# An antibody Fv against ribosomal protein eS12

## The starting design

The target is eS12, a protein of the small ribosomal subunit. All structures and binding effects described here are computed, and none is measured.

Target sequence: MAEEGSPAGGVMDVNTALPEVLKTALIHDGLAPGIREAAKALDKRQAHLCVLAANCDEPMYVKLVEALCAEHQINLIKVDDNKKLGEWVGLCKIDREGKPRKVVGCSCVVVKDYGKESQAKDVIEEYFKSKK

Starting Fv: VH: QVQLVQSGAEVKKPGSSVKVSCKASGYTFTSGVISWVRQAPGQGLEYLGYISPRSGFTNYNEKFKGRVTITADKSTSTAYMELSSLRSEDTAVYYCAREGGSDDDDDDEYVWGQGTMVTVSS VL: DVVMTQSPLSLPVTLGQPASISCRSSQSLDNPLLGTKLNWFQQRPGQSPRRLIYKASNRASGVPDRFSGSGSGTDFTLKISRVEAEDVGVYYCMQSKFMPLTFGQGTKLEIK

Modelled complex:
């Protein structure tokens, strides 16, 4: 659940950072979206971060991806809504006002390449360090 | 053709460190991971860990965590494995291996370097 | 760690005769999304290993038809239909489903 703490003037939390990280990775062709593509990237040990949607209608495959992340020690973030994830990874149309439309749900995405350094990436990395 | 060329043999004293290089050619260096495996004389194969050159992500066999460091330099297409606090039982041939290719390519090469003999003796 | 057990560990074979190597894992290597994560490697004398078989039964590029792999779950077999002189070496199975990756003990194939 995204919190309304969208920072004005500098402070960024995980909920704000995650879409920015995914956008940057998408631009650099660094995403593997979808359960099958995510599992392949994990199996090939090309994954850096895995994002799962909790409302996936294929729970057995989600559990397999979770197990792959655990085996390879890949950082895992769960989000509540596969439509939000679909929006963030570009599975949608953008209208003239810059708003997403016709969003296709995405159950899982793997980041293979963050693209470039960013505050958003640093926030995500610090989040995982604090959980250890 | 995919090729991995490793640095030469080394003789080390107990307690020291060794750093083995693995230079890749014949493919896009960031398209696959580099794994490290060792083989003690007359023994089988033992996995050390890997690096993804694209992301810099590493994963180490827990047996060696704390003593092994794997790095990659994209500008030279070279991976490195450093093993510290060497003991006599670390005497082995150390191999790098490339795993890679497209997600849809079932014919991906699994290519090994020529091996680097590391001898640890007092 | 997943234990990989090969048999036999030494395999003398007459040229032109078949050879068979067994590999057993301590856990199932089947994955519904990714297939069976069992590999076979060949290490000729004085050389680095090379992959023969992936996903239990698929021949890697450039591997002769006389090599075949089979099995699923925990039991796997590598077969050579007609052994040639160049096949001398040590054969290893390796599982790639669980970390760390683990190898069998090796089977040394020799010509009688």
């Amino acid at each position: 659940m995204a919190e309304e703490g969208s920072p004005a003037g500098g402070v960024m939390d995980v909920n704000t950072a995650l879409p920015e990280v995914l956008k940057t990775a998408l631009i650099h062709d660094g995403l593997a979206p979808g359960i099958r593509e995510a599992a392949k990237a994990l199996d090939k040990r090309q994954a850096h971060l895995c994002v799962l949607a909790a409302n996936c209608d294929e729970p057995m495959y989600v559990k397999l991806v979770e197990a792959l992340c655990a085996e390879h020690q890949i950082n895992l973030i769960k989000v509540d809504d596969n439509k939000k994830l679909g929006e963030w990874v570009g599975l949608c149309k953008i209208d003239r006002e810059g708003k997403p439309r016709k969003v296709v749900g995405c159950s899982c995405v793997v980041v293979k390449d963050y693209g470039k350094e960013s505050q958003a990436k640093d926030v995500i990395e610090e989040y995982f360090k604090s959980k250890k | 053709q995919v090729q991995l060329v490793q640095s030469g043999a080394e003789v080390k004293k107990p307690g020291s460190s060794v750093k083995v290089s693995c230079k890749a050619s014949g493919y896009t260096f960031t398209s696959g991971v580099i794994s490290w495996v060792r083989q003690a004389p007359g023994q089988g194969l033992e996995y050390l860990g890997y690096i993804s050159p694209r992301s810099g992500f590493t994963n180490y066999n827990e047996k060696f965590k704390g003593r092994v460091t794997i790095t990659a330099d994209k500008s030279t297409s070279t991976a490195y494995m450093e093993l510290s606090s060497l003991r006599s039982e670390d005497t082995a041939v150390y191999y790098c291996a490339r795993e890679g290719g497209s997600d849809d390519d079932d014919d991906d090469e699994y290519v090994w370097g020529q091996g680097t003999m590391v001898t640890v003796s007092s | 760690d997943v234990v990989m057990t090969q048999s036999p560990l030494s395999l003398p074979v007459t040229l032109g005769q078949p050879a068979s190597i067994s590999c057993r894992s301590s856990q199932s290597l089947d994955n519904p999304l990714l297939g069976t994560k069992l590999n076979w490697f060949q290490q000729r004398p004085g050389q680095s290993p090379r992959r023969l078989i992936y996903k239990a039964s698929n021949r890697a590029s450039g591997v002769p038809d006389r090599f075949s792999g089979s099995g699923s779950g925990t039991d796997f077999t590598l077969k050579i239909s007609r052994v040639e002189a160049e096949d001398v070496g040590v054969y290893y199975c390796m599982q790639s489903k669980f970390m760390p990756l683990t190898f069998g003990q090796g089977t040394k194939l020799e010509i009688k």

Numbering is sequential along each chain. Binder residues are labelled heavy or light, and unlabelled residues belong to the target.

Heavy Val33, heavy Tyr50 and light Leu101 surround the target's Arg45, which forms a salt bridge with heavy Glu99. Heavy CDR2 reaches toward His48 and Asp113. Light CDR1 lies across the helices bearing Ala39 and Leu64, while light CDR3 meets Glu71 and His72. This design is the first reference, meaning the best so far, on which each variant is built.

## The heavy loops near Asp113 and Lys44

The first variant has glutamate in place of heavy Arg54, which pairs with Asp113, hydrogen-bonds to the Asp29 backbone and sits near the like-charged Lys112. Relative to the reference, it is predicted to bind worse. The glutamate lies close to Asp113, apparently turning attraction into repulsion.

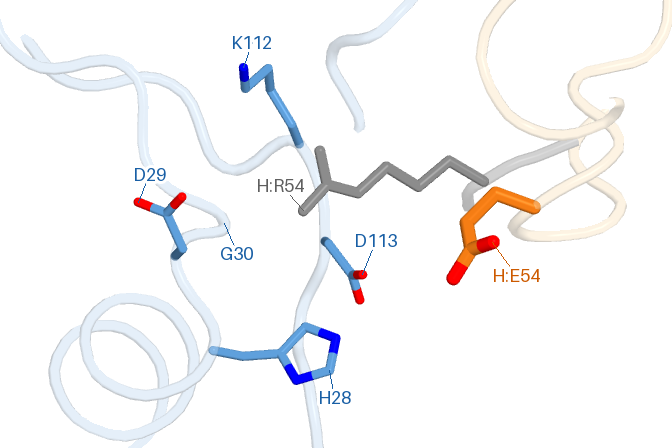
Glutamate in place of heavy Arg54 near Asp29, Lys112 and Asp113, with the old side chain gray, the new one orange and target residues blue. These views use one predicted model apiece and draw its polar contacts as dashes; the discussion ignores those that don't recur across predictions.

Next comes glycine in place of heavy Asp103, which only grazes Lys44. With this substitution, binding is predicted to stay flat. The glycine backbone hydrogen-bonds to Lys44, and the acidic side chain seems dispensable.

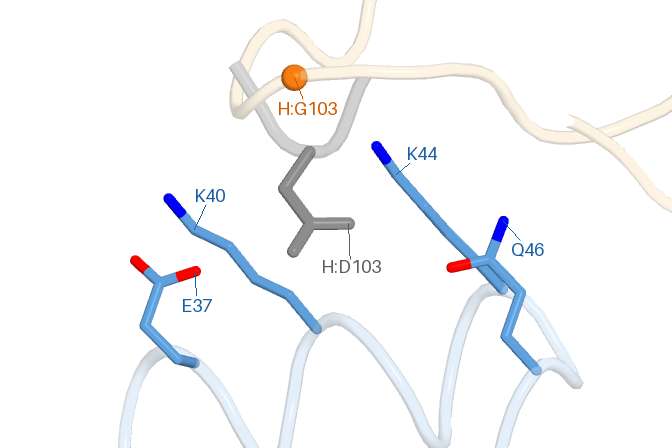
Glycine in place of heavy Asp103, near Lys40 and Lys44.

Here tyrosine in place of heavy Arg54, the partner of Asp113 and Asp29, is examined. Modelled binding is enhanced, and this variant becomes the reference. The tyrosine rests against His48, Asp113 and Tyr114, hydrogen-bonding to Asp113 and the Tyr114 backbone. A neutral ring may suit this patch of mixed charge better than arginine or glutamate, each of which meets a like charge.

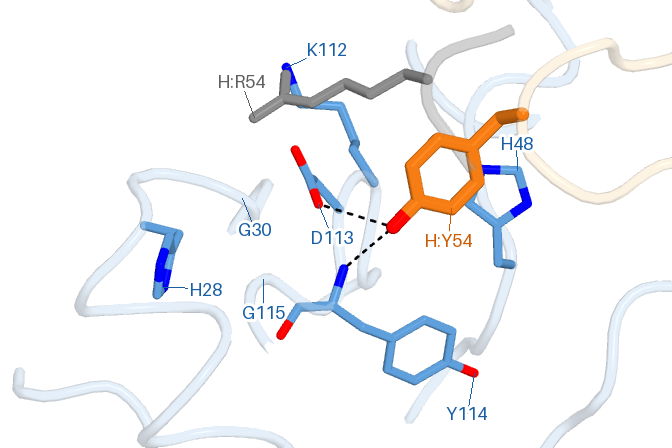
Tyrosine in place of heavy Arg54, near His48, Asp113 and Tyr114.

## Around Arg45 and the flanking helices

One variant combines glutamine in place of heavy Tyr54, tryptophan in place of heavy Phe57 and tyrosine in place of light Leu34. The old residues touch, respectively, the Asp113 patch, Gln73, and the surface formed by Ala39, Lys40, Asp43 and Leu68. The variant is expected to bind about as well as the reference, which stands. The pose shifts: glutamine meets Lys112 and Asp113, tryptophan meets His48 and Ile74, and tyrosine loses Leu68 but bonds to the Lys40 backbone. Gains and losses may cancel.

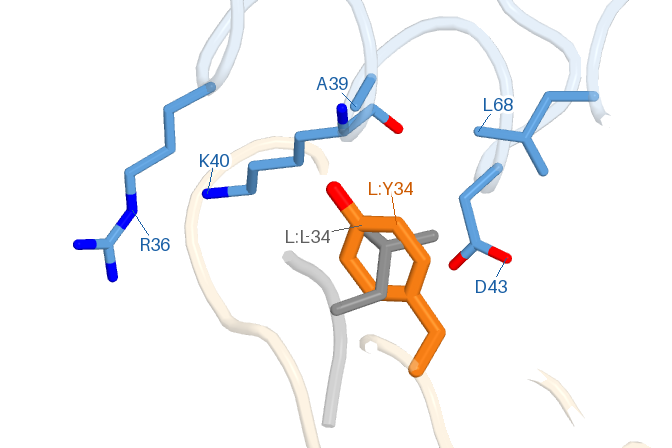
Tyrosine in place of light Leu34, near Ala39, Lys40 and Asp43.

Another has serine in place of heavy Val33, isoleucine in place of light Pro32 and alanine in place of light Met99. The valine touches Arg45, the proline Leu64, and the methionine Glu71 and His72. The model suggests that this leaves affinity far lower than before. No reliable pose emerges, and the loss cannot be assigned to any one substitution.

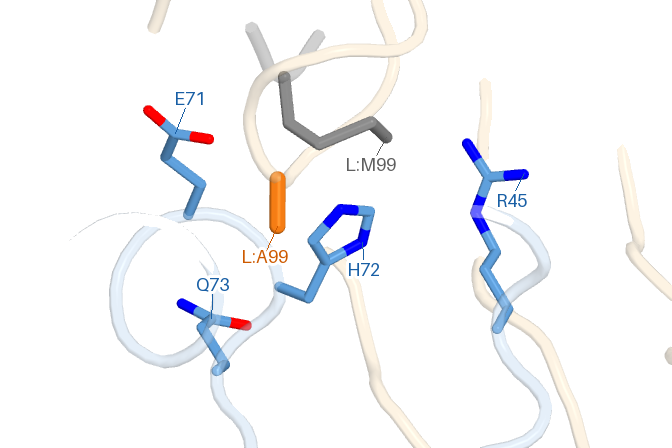
Alanine in place of light Met99, near Glu71 and His72.

Leucine in place of heavy Ser52 enlarges a residue that just brushes His48. Relative to the reference, this variant is predicted to bind far worse. The Fv cannot be placed with confidence, perhaps because this position has no room for a branched side chain.

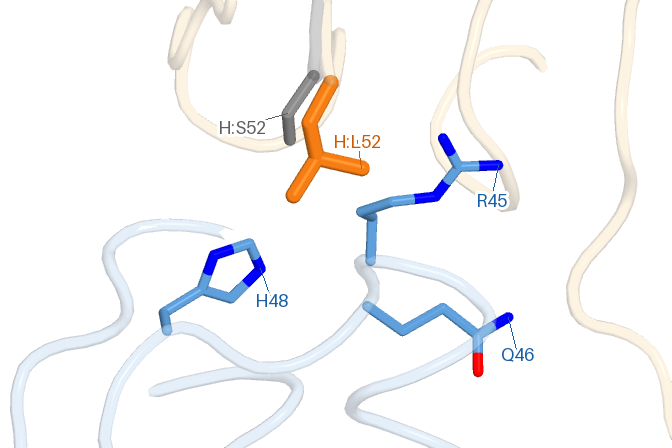
Leucine in place of heavy Ser52, laid onto the reference pose near Arg45, Gln46 and His48.

Proline in place of heavy Val33 and aspartate in place of heavy Glu99 alter both a packing partner and the charge partner of Arg45. If both are applied, binding is expected to go down. The packing and the salt bridge persist, so the contacts do not explain the decline.

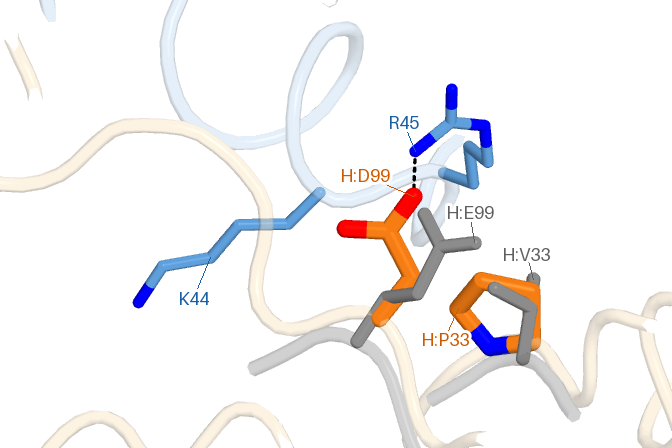
Proline in place of heavy Val33 and aspartate in place of heavy Glu99, near Lys44 and Arg45.

Serine in place of light Lys37 changes a residue that forms a salt bridge with Asp43. Predicted binding is essentially unaffected. The serine makes no lasting target contact, which suggests that the bridge contributes little net strength.

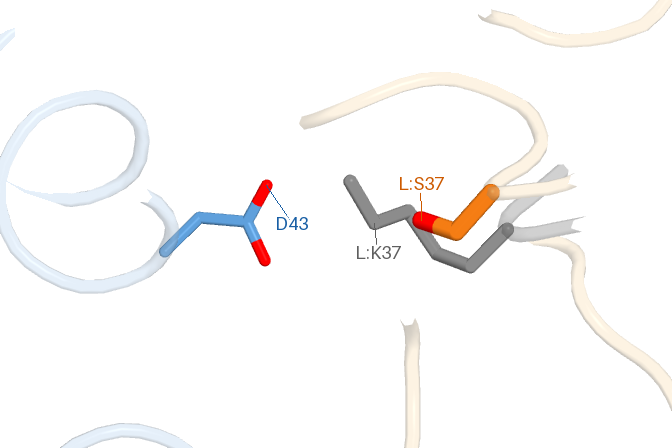
Serine in place of light Lys37, near Asp43.

Aspartate in place of heavy Val33, against Arg45, comes with lysine in place of light Met99, against Glu71 and His72. Together they are predicted to make the binder far inferior to the reference. The pose is unresolved. Although each new charge looks complementary to its neighbor, burying it may cost more than pairing returns.

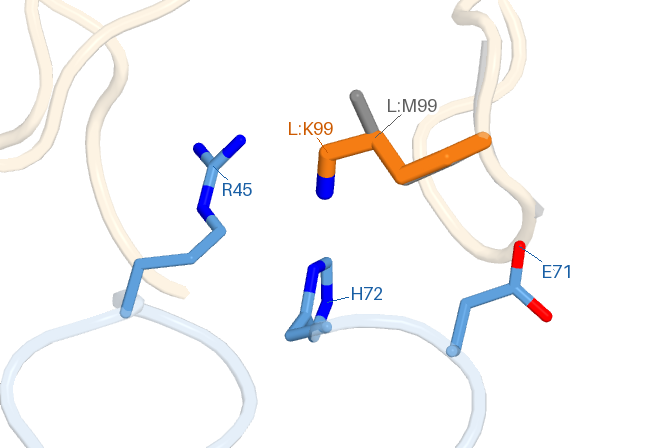
Lysine in place of light Met99, laid onto the reference pose near Glu71 and His72.

A related variant has glutamine in place of heavy Val33, aspartate in place of light Pro32 and tyrosine in place of light Met99, again changing the partners of Arg45, Leu64, Glu71 and His72. It is predicted to bind far less avidly than the reference and has no trustworthy pose. Every variant that changes heavy Val33 and light Met99 together has fared badly, but none separates their effects.

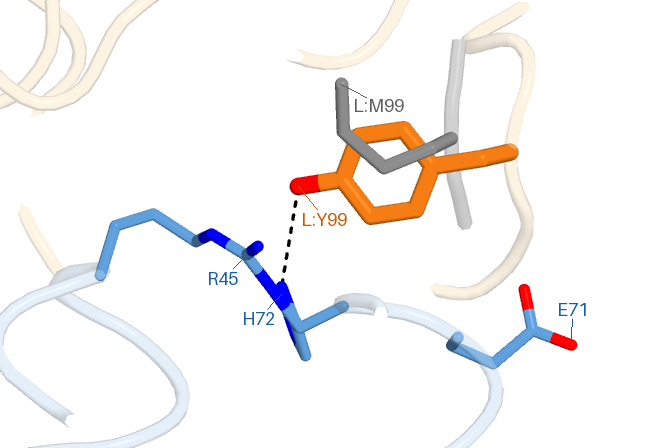
Tyrosine in place of light Met99, near Arg45, Glu71 and His72.

## The light loops on the helical face

Aspartate in place of light Leu33 is paired with valine in place of light Phe98. The leucine nestles among Ile35, Ala39, Tyr61 and Leu64, its backbone bonded to Arg36, while the phenylalanine skims Glu71. Computed affinity ends up lower than before. In a shifted pose, the aspartate pairs with Arg36 and hydrogen-bonds to Tyr61, and the valine touches Glu71. The polar gains may not repay the lost hydrophobic packing, though neither substitution is tested alone.

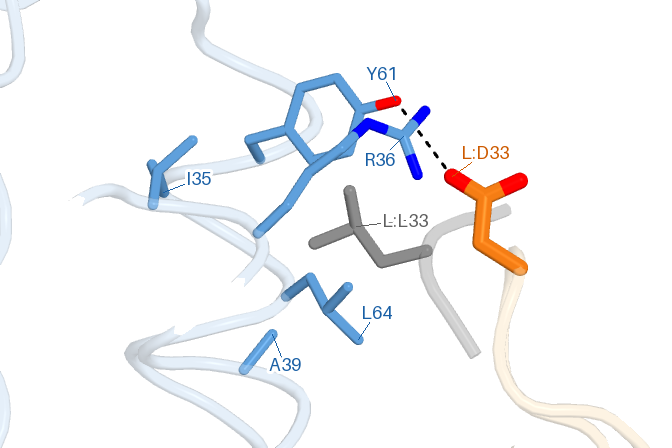
Aspartate in place of light Leu33, near Arg36, Tyr61 and Leu64.

Tryptophan in place of light Pro32 enlarges a residue resting on Leu64. Relative to the reference, this variant is expected to bind about the same. The ring also reaches Met60 and Tyr61, but heavy Tyr54 rearranges its contacts, possibly offsetting any gain.

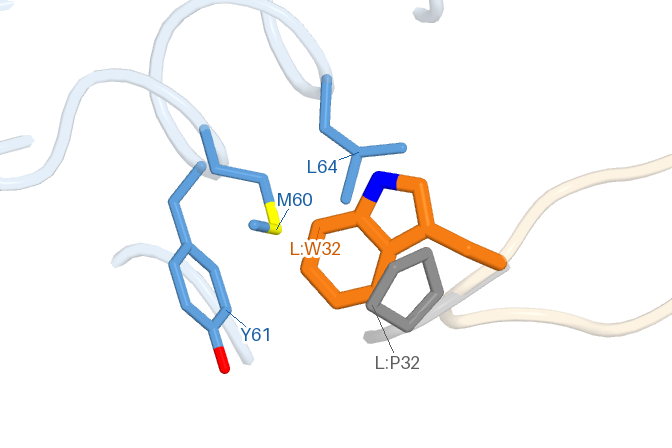
Tryptophan in place of light Pro32, near Met60, Tyr61 and Leu64.

Arginine in place of light Ser96 lengthens a side chain that scarcely reaches Asp43. If it is applied, binding is predicted to stay flat. The pose shifts, and the arginine forms a salt bridge with Asp43 and bonds to its backbone. Repulsion from nearby Arg45 may cancel the benefit.

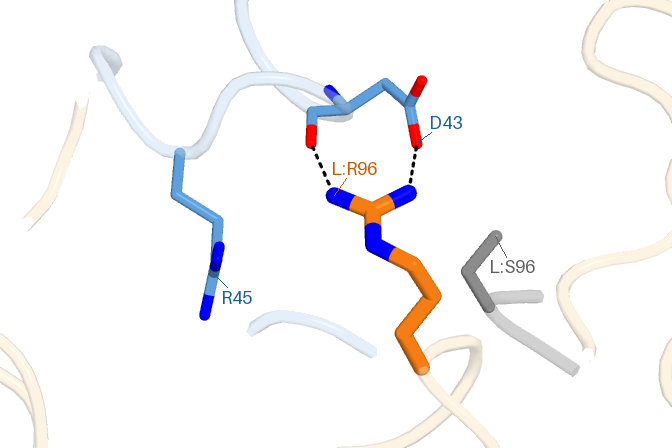
Arginine in place of light Ser96, near Asp43 and Arg45.

## Both chains around Asp43 and Arg45

The reference still differs from the start only by heavy Tyr54. It now receives serine in place of heavy Val33, leucine in place of heavy Phe57 and isoleucine in place of light Leu33. The old residues touch Arg45, Gln73 and the hydrophobic patch around Tyr61, respectively. Modelled binding is enhanced, and all three substitutions are carried forward.

The serine hydrogen-bonds to Arg45, the leucine meets Ile74, and the isoleucine covers Arg36, Ala39, Tyr61 and Leu64. Heavy Tyr50 also gains a hydrogen bond to His72, as does heavy Ser52 to the Arg45 backbone. Better polar pairing with packing preserved is a plausible reason, though no single substitution can claim it. Since heavy Ser33 is tolerated here, suspicion for its earlier poor showing shifts toward the accompanying light substitutions.

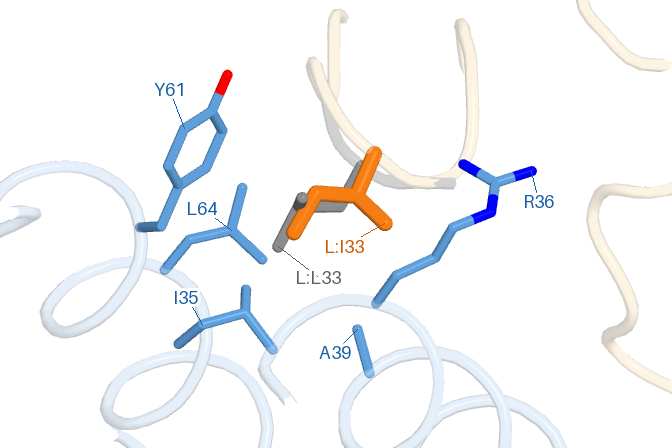
Isoleucine in place of light Leu33, near Ala39, Tyr61 and Leu64.

On this reference, aspartate in place of heavy Glu99 joins arginine in place of light Ser96. The glutamate lies against Arg45 in a salt bridge, while the serine has no steady partner. The pair is predicted to make the binder superior to the reference, and both are kept. The aspartate retains the bridge, the arginine engages Asp43 despite nearby Arg45, and heavy Asp108 gains a salt bridge with Lys44. Neither substitution belonged to an improved variant earlier, so the benefit may depend on their pairing or on the new background.

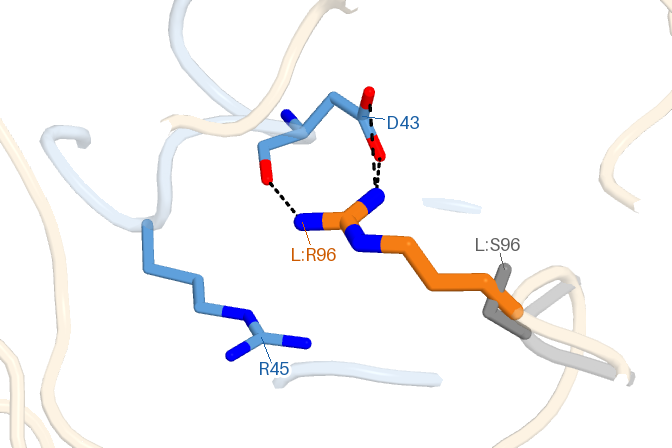
Arginine in place of light Ser96, beside Asp43 and Arg45.

## What the target wants

The best design carries heavy Ser33, Tyr54, Leu57 and Asp99, with light Ile33 and Arg96. It is predicted to bind far better than the start, with a confidently modelled interface.

Final Fv: VH: QVQLVQSGAEVKKPGSSVKVSCKASGYTFTSGSISWVRQAPGQGLEYLGYISPYSGLTNYNEKFKGRVTITADKSTSTAYMELSSLRSEDTAVYYCARDGGSDDDDDDEYVWGQGTMVTVSS VL: DVVMTQSPLSLPVTLGQPASISCRSSQSLDNPILGTKLNWFQQRPGQSPRRLIYKASNRASGVPDRFSGSGSGTDFTLKISRVEAEDVGVYYCMQRKFMPLTFGQGTKLEIK

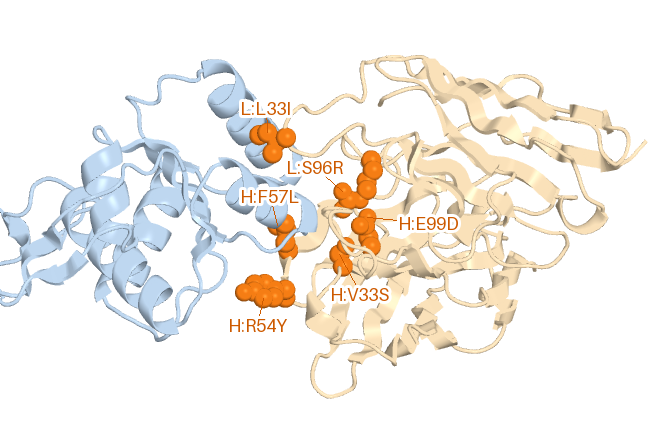
The final complex, with the target pale blue, the binder pale orange and side chains that differ from the start as orange spheres.

The predictions favor an interface centered on Arg45, with an acid at heavy 99, an aromatic ring at heavy 50 and small hydrogen-bonding residues at heavy 33 and 52. Around it, heavy Asp104 and heavy Asp108 meet Arg36, Lys40 and Lys44, and light Arg96 meets Asp43, although its value depends on context.

They also favor aliphatic side chains at light 33 and 34 against the helices, and at heavy 57 against Ile74. Tyrosine at heavy 54 is the only substitution predicted to help alone. It finishes against Gln46 and Lys112, so its neutral ring may matter more than any particular hydrogen bond. Heavy 103, light 32 and light 37 each tolerate the single substitution tried.

The predictions argue against an acid at heavy 54 and bulk at heavy 52. On weaker evidence from combined substitutions, they also discourage charge at light 33, proline, aspartate or glutamine at heavy 33, and removing light Met99 from its seat on Glu71 and His72.